# Side-chain replacements in a nanobody against a Shewanella protein

An arginine sits among acidic and hydrophobic neighbours on a helical face of the target, an Immunity protein 30 domain-containing protein from Shewanella. The binder modelled against this face is a 116-residue nanobody. All structures and binding changes here are computed predictions, not observations.

Target sequence: MKLIEIVKGFPRQENVASFKQCIKGLTDEELLRLTIPLLDEIEGRARICLIKVLSTALKYESSFMVILDIGCRKKLVSEIGEWLKFLVPRIKLKEFVKLVNGYKEHDVEIVSIILYKLQFILDEEQLKKFE

Starting binder: EVQLQASGGGLVQAGGSLRLSCAASRSLYSFASLGWYRQAPGKQRELVASISSVGITNYPDSVKGRFAISRDNAENTVYLQMNSLKPEDTAVYYCNTEDYRGRDFWGQGTQVTVSS

This is the structural model for those sequences.
Amino acid sequence: MKLIEIVKGFPRQENVASFKQCIKGLTDEELLRLTIPLLDEIEGRARICLIKVLSTALKYESSFMVILDIGCRKKLVSEIGEWLKFLVPRIKLKEFVKLVNGYKEHDVEIVSIILYKLQFILDEEQLKKFE
Amino acid sequence: EVQLQASGGGLVQAGGSLRLSCAASRSLYSFASLGWYRQAPGKQRELVASISSVGITNYPDSVKGRFAISRDNAENTVYLQMNSLKPEDTAVYYCNTEDYRGRDFWGQGTQVTVSS
């Protein structure tokens, strides 16, 4: 069964278990190459479930940064809060500040959406780092 | 569309150093692999250096220990530091990116000429 067929059944428990078995032992690079195309082919609860699974399966900060950049650039106002909730705790906040600052030169709308959602995830001292 | 602009090539004496730069029009996080290739006249294009999204680098034996690839994610720029240059390193150098769907993007190339 192809991975796309498995993830289309997310968040069903049997599909999540099958996916976790398929990715067992993969490196972060292998996992990213397999799953990033899937993020464009699924949406809604299935995509959020995949992000949640990846947040626990990936190991390296750079991997979480890759997934965060994808989510931020999609400009998914209703969805981005869930991406941030699962992924921002996996990285140094300093690195996420750098990523967000990079968007300021290209798309102010992305920055506004992210900062609004971060109010529900970060405390006041943390939020000041984005000033 | 991804645009890649390479610079930093030129003429250098053997034993010298050069640093190539490749500016991308998109976040480097968009790519699974970043690399430098070179092509000398009459030869096939060959990999010189690559770096994965998680920082794993690869070099052929011909340049290992002399060349170093690096990336600056904040500036969307890939670098190739070339030290202890030899006449055999003379080639056009191309930066390359591969996205997570397997699509390759190439820069225009920059000439590196190493004189004896």

Numbering runs sequentially along each chain, without an antibody scheme. CDR1, CDR2 and CDR3 are the nanobody's binding loops. Each variant is made from the parent, the best design so far.

## Glu98Arg

Q: Binder Glu98, in CDR3, forms a salt bridge with target Arg33. Does Glu98Arg make for a weaker binder?

A: Yes, it is predicted to be weaker, and the parent stays. Arg98 finds no steady partner, and binder Ser53 loses its backbone hydrogen bond to target Ser62. Giving up these interactions may explain the cost in this parent.

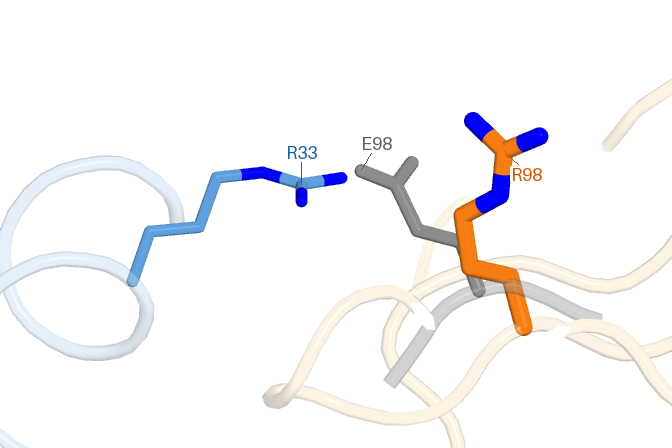
Glu98Arg beside target Arg33, with the old side chain gray, the new one orange and the target blue. Each close-up shows one of several predicted models, with close polar atoms joined by dashes; the text counts only contacts that most of the models share.

## Ser52Tyr

Q: Binder Ser52, in CDR2, grazes target Glu29. In what direction, if any, does Ser52Tyr move binding?

A: Sharply downward, by prediction, so serine stays. The variant cannot be placed reliably on the target, perhaps because an aromatic ring needs more room than this position offers.

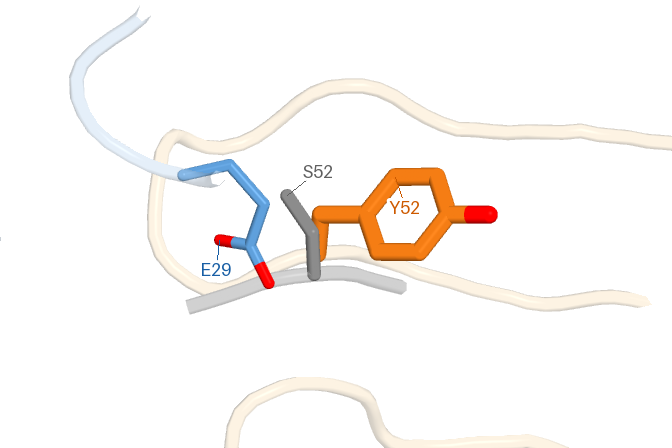
Ser52Tyr beside target Glu29.

## Arg101Tyr

Q: Binder Arg101, in CDR3, rests against target Pro37 and forms a salt bridge with Asp40. Does Arg101Tyr give better affinity than the parent has?

A: Yes, better predicted affinity, and this variant becomes the parent. Tyr101 lies against target Ile36, Pro37 and Asp40 and hydrogen-bonds to Asp40. The ring probably covers the hydrophobic patch better while still offering the acid a polar partner.

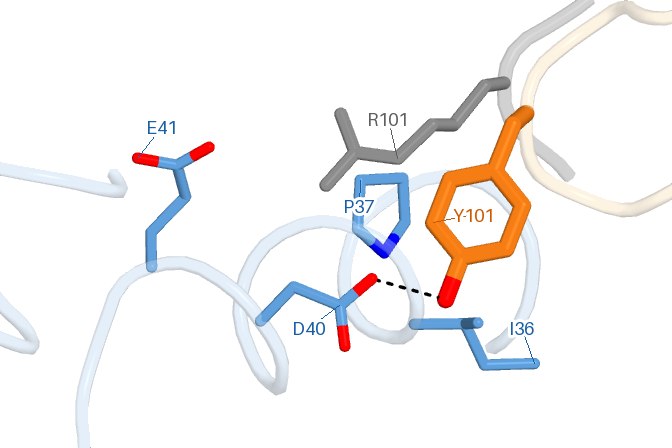
Arg101Tyr with target Ile36, Pro37, Asp40 and Glu41.

## Ser27Thr and Val54Leu

Q: Binder Ser27, in CDR1, brushes target Asp69 and Leu99, while Val54, in CDR2, leans on target Tyr60. Would Ser27Thr with Val54Leu be a step backward?

A: No, the prediction is more like standing still, and neither is kept. Thr27 sits more firmly against the same partners, and Leu54 shifts to target Asp28, Glu29 and Ser62. Binder Ser53 loses its bond to target Ser62, so gains and losses may cancel.

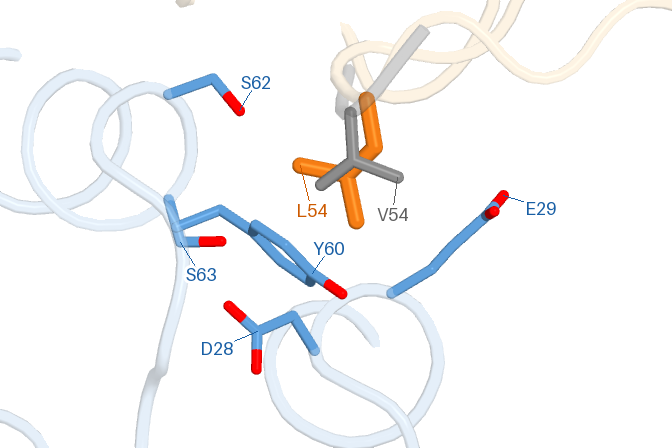
Val54Leu with target Asp28, Glu29, Tyr60, Ser62 and Ser63.

## Leu28Ile

Q: Binder Leu28, in CDR1, has no lasting contact with the target. Does binding rise after Leu28Ile?

A: No, predicted binding falls steeply, and the parent stands. Ile28 makes no lasting contact either, so the contacts do not explain the drop.

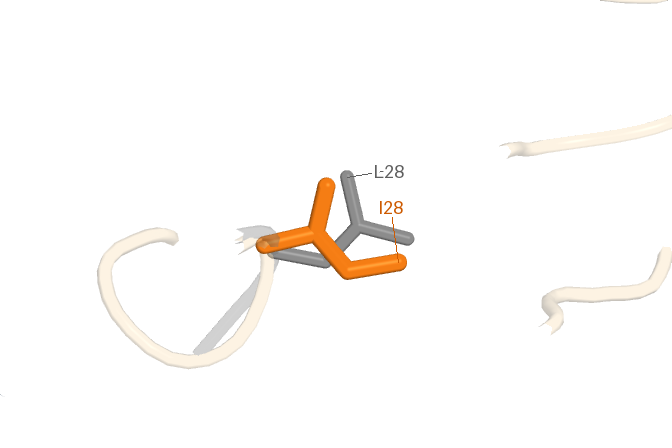
Leu28Ile, with no target residue near enough to draw.

## Val54Leu and Glu98Arg

Q: Binder Val54 touches target Tyr60, and binder Glu98 pairs with target Arg33. Might Val54Leu with Glu98Arg weaken binding?

A: It is predicted to be stronger, in fact, and both replacements carry forward. Leu54 meets target Asp28, Glu29 and Ser62, Arg98 has no steady partner, and binder Ser53 again loses its bond to target Ser62.

Leucine's longer reach may help, but neither replacement can take the credit. Val54Leu brings no gain alongside Ser27Thr, and Glu98Arg alone sets the starting design back. The contacts leave open why this combination works.

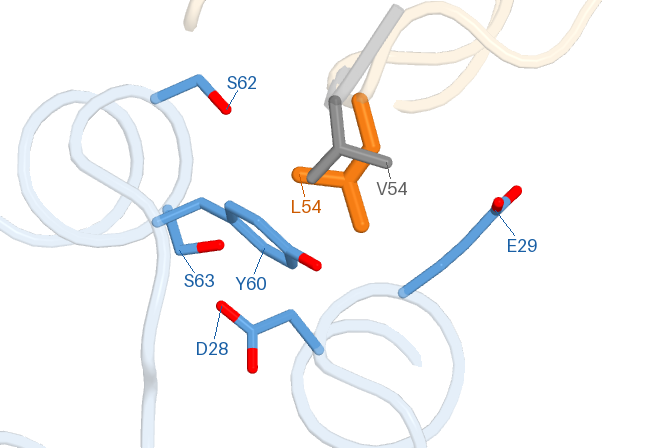
Val54Leu among target Asp28, Glu29, Tyr60, Ser62 and Ser63.

## Leu34Met and Tyr101Arg

Q: Binder Leu34, in CDR1, has no regular target contact, while Tyr101 covers target Ile36, Pro37 and Asp40. Which way, if any, do Leu34Met and Tyr101Arg move binding?

A: Far downward in the model, and both are dropped. No dependable bound arrangement emerges. Losing the ring is a plausible cause, given the earlier gain from Arg101Tyr, but Leu34Met may contribute.

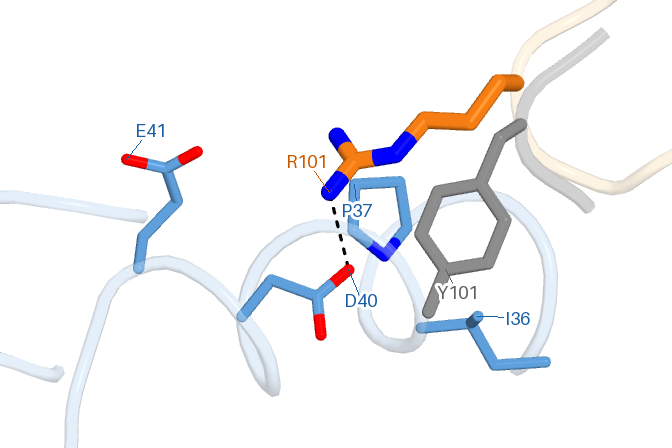
Tyr101Arg with target Ile36, Pro37, Asp40 and Glu41.

## Ser27Gln

Q: Binder Ser27 lightly touches target Asp69 and Leu99. Does Ser27Gln improve on the parent's affinity?

A: No, the computed affinity is much poorer, so the parent stays. The variant's placement is uncertain. Glutamine may be too long and flexible for this spot.

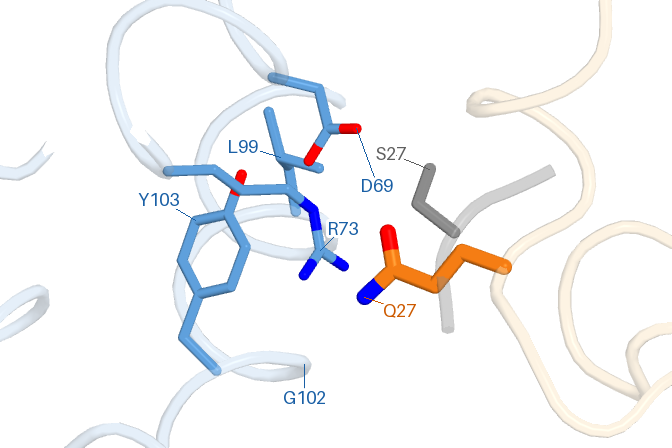
Ser27Gln with target Asp69, Arg73, Leu99, Gly102 and Tyr103.

## Tyr29Phe

Q: Binder Tyr29, in CDR1, lies against target Ser62, Met65 and Val66. Would Tyr29Phe be a step backward?

A: Yes, predicted binding worsens greatly, and tyrosine stays. The model finds no convincing complex. Only the hydroxyl is removed, which suggests that it matters, although no specific hydrogen bond to the target accounts for this.

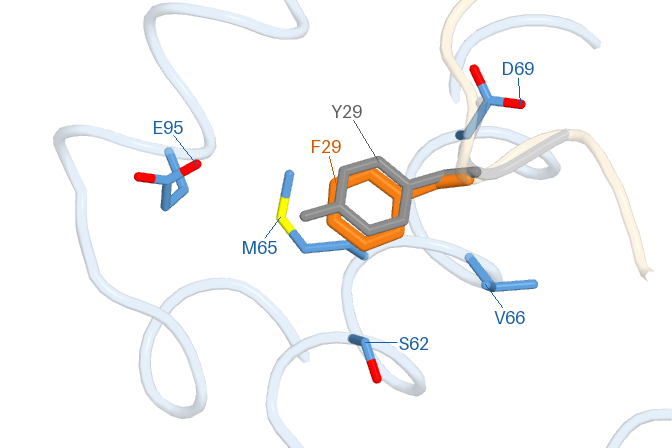
Tyr29Phe, laid onto the parent's pose, with target Ser62, Met65, Val66, Asp69 and Glu95.

## Ser30His and Ile56His

Q: Binder Ser30, in CDR1, hydrogen-bonds to target Asp69, and Ile56, in CDR2, skims target Glu29. Does binding rise after Ser30His and Ile56His?

A: No, it is predicted to fall sharply, and neither is kept. His56 gains a hydrogen bond to target Glu29, but His30 only brushes target Asp69. The lost bond may matter more than the new one, though this pair cannot separate the effects.

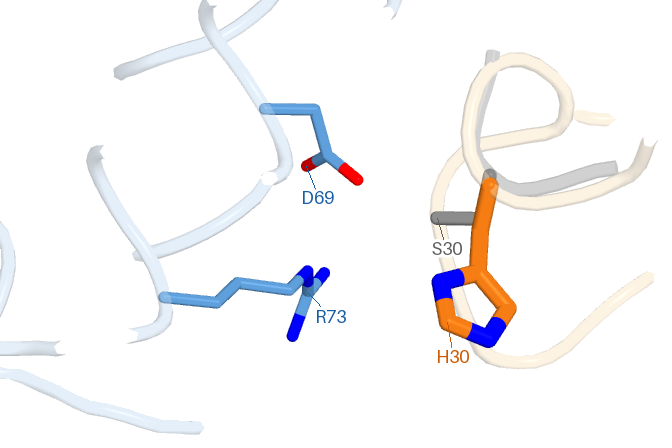
Ser30His with target Asp69 and Arg73.

## Ser52Thr

Q: In this parent, binder Ser52 hydrogen-bonds to target Glu29. Does Ser52Thr make the binder weaker?

A: Not weaker, just about equivalent by prediction, and serine stays. Thr52 rests against target Glu29 without the hydrogen bond. The position seems to accept an extra methyl group, unlike the bulk of tyrosine.

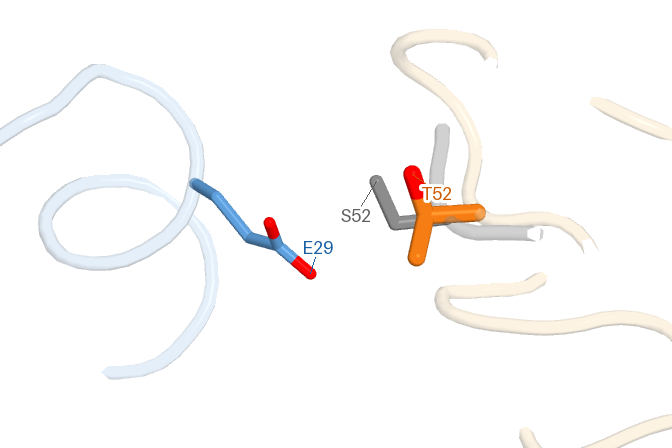
Ser52Thr beside target Glu29.

## Tyr29Leu and Ser30Tyr

Q: Binder Tyr29 contacts target Ser62, Met65 and Val66, and binder Ser30 bonds to target Asp69. Where, if anywhere, do Tyr29Leu and Ser30Tyr take binding?

A: Steeply downward, the model predicts, and both are discarded. The binder has no clear placement. Removing one ring and crowding its neighbour with another may disturb CDR1, but either replacement could be responsible.

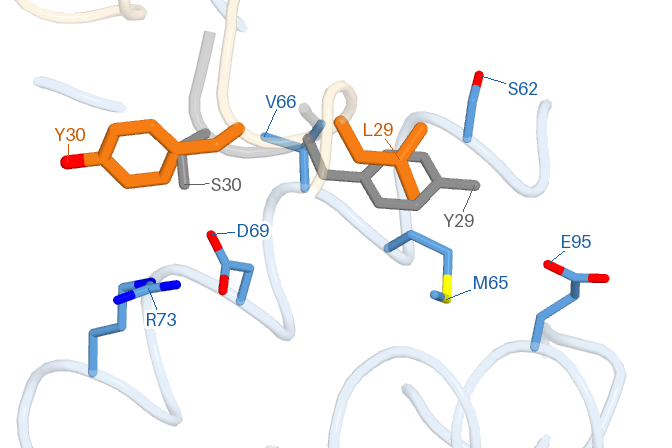
Tyr29Leu and Ser30Tyr with target Ser62, Met65, Val66, Asp69, Arg73 and Glu95.

## Ser30His

Q: Binder Ser30 shares a hydrogen bond with target Asp69. Does Ser30His alone give better affinity?

A: No, much poorer predicted affinity, so serine remains. His30 again makes only glancing contact with target Asp69. This replacement is enough for a large loss without Ile56His, probably because the bulkier ring cannot reproduce serine's bonding geometry.

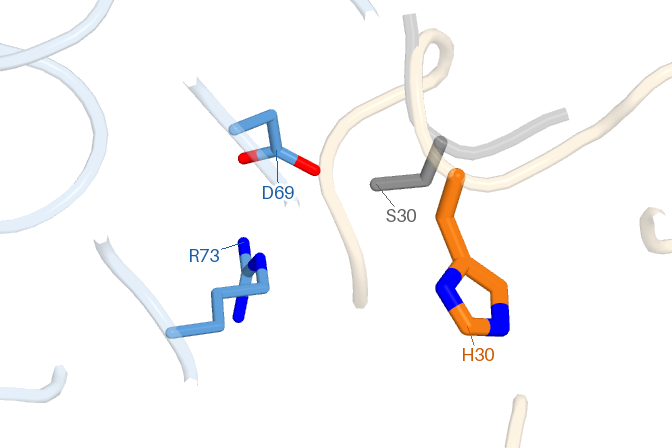
Ser30His beside target Asp69 and Arg73.

## Ile56Val and Tyr100Gly

Q: Binder Ile56 just reaches target Glu29, while Tyr100, in CDR3, nestles against target Leu32, Arg33, Ile36 and Val66. Would Ile56Val with Tyr100Gly be a step backward?

A: Yes, a large one in predicted binding, and the parent stands. No reliable complex forms in the model. Glycine cannot cover the hydrophobic patch and is the likelier cause, though it is not tested alone.

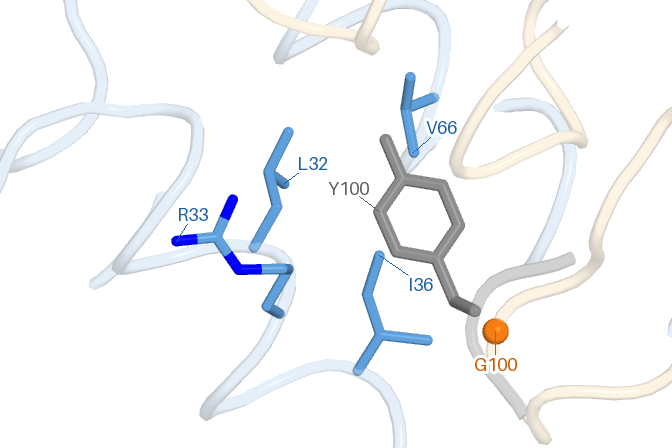
Tyr100Gly, laid onto the parent's pose, with target Leu32, Arg33, Ile36 and Val66.

## Ser27Thr and Leu28Ile

Q: Binder Ser27 grazes target Asp69 and Leu99, and binder Leu28 has no steady target partner. Does binding rise after Ser27Thr and Leu28Ile?

A: Yes, predicted binding rises, and this variant becomes the parent. Thr27 hydrogen-bonds to target Asp69 and meets target Gly102 and Tyr103, while Ile28 still lacks a partner. Binder Arg26 gains a salt bridge to target Asp69, binder Tyr29 trades target Val66 for Leu99, and binder Ser30 picks up Val66.

The loop appears to settle differently. Since Leu28Ile alone is very costly in an earlier parent, the benefit probably depends on the surrounding replacements.

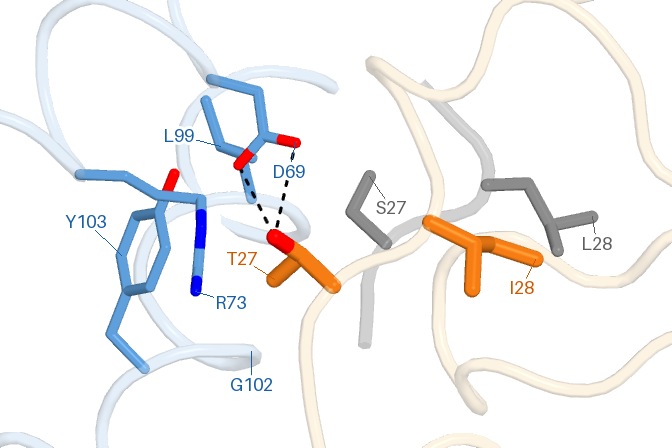
Ser27Thr and Leu28Ile with target Asp69, Arg73, Leu99, Gly102 and Tyr103.

## Tyr29Val and Leu54Ala

Q: Binder Tyr29 now touches target Met65, Asp69 and Leu99, and binder Leu54 spans target Asp28, Glu29, Leu32, Ser62 and Ser63. Do Tyr29Val and Leu54Ala make a weaker binder?

A: Yes, far weaker by prediction, and neither is kept. The model cannot settle on a bound position. Shortening both side chains probably leaves gaps, though the share of each is unknown.

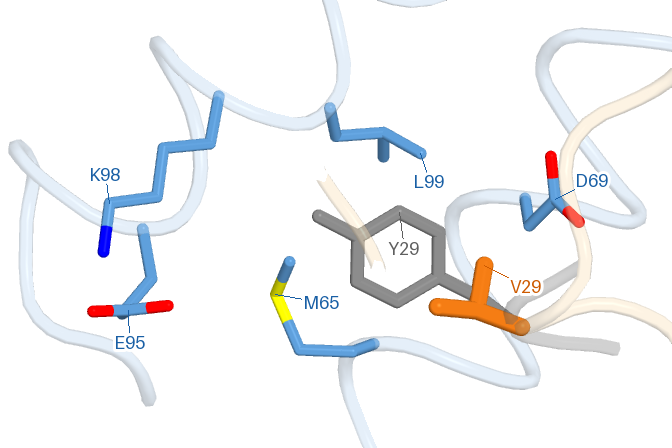
Tyr29Val, laid onto the parent's pose, with target Met65, Asp69, Glu95, Lys98 and Leu99.

## What this target wants from a binder

The best design carries Ser27Thr, Leu28Ile, Val54Leu, Glu98Arg and Arg101Tyr. It is predicted to bind far better than the start, with a confidently modelled interface.

Final binder: EVQLQASGGGLVQAGGSLRLSCAASRTIYSFASLGWYRQAPGKQRELVASISSLGITNYPDSVKGRFAISRDNAENTVYLQMNSLKPEDTAVYYCNTRDYYGRDFWGQGTQVTVSS

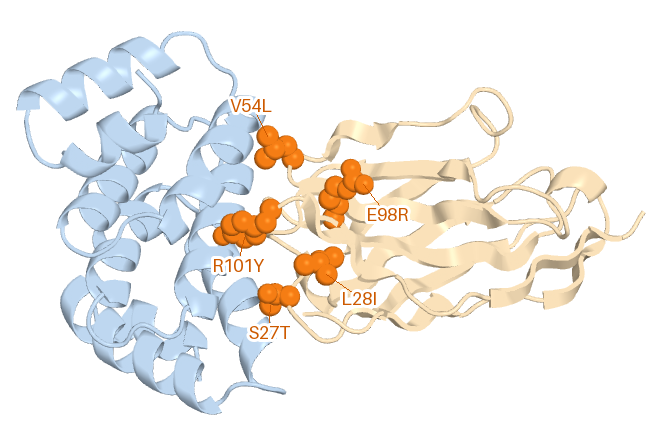
The final complex, with the target pale blue, the binder pale orange and side chains that differ from the start as orange spheres.

In CDR1, the predictions favor small hydroxyl side chains, Thr27 and Ser30, hydrogen-bonded to target Asp69. Binder Arg26 pairs with the same acid, despite lying near the like charge of target Arg73. Binder position 29 favors tyrosine, hydroxyl included, against target Met65, Asp69 and Leu99.

In CDR2, they favor a small residue at 52 and, in the company of Arg98, a leucine at 54 that reaches target Leu32 and its polar neighbours. In CDR3, they favor tyrosines: Tyr100 over target Leu32, Arg33, Ile36 and Val66, and Tyr101 against target Pro37 with a hydrogen bond to Asp40.

They argue against long or bulky side chains at binder positions 27, 30 and 52 and against trimming Tyr29. Shrinking Leu54 or Tyr100 also looks unfavorable, though that evidence comes only from paired replacements. Leu28Ile and Glu98Arg are favored only in combination, so a replacement is best judged in the sequence that will carry it.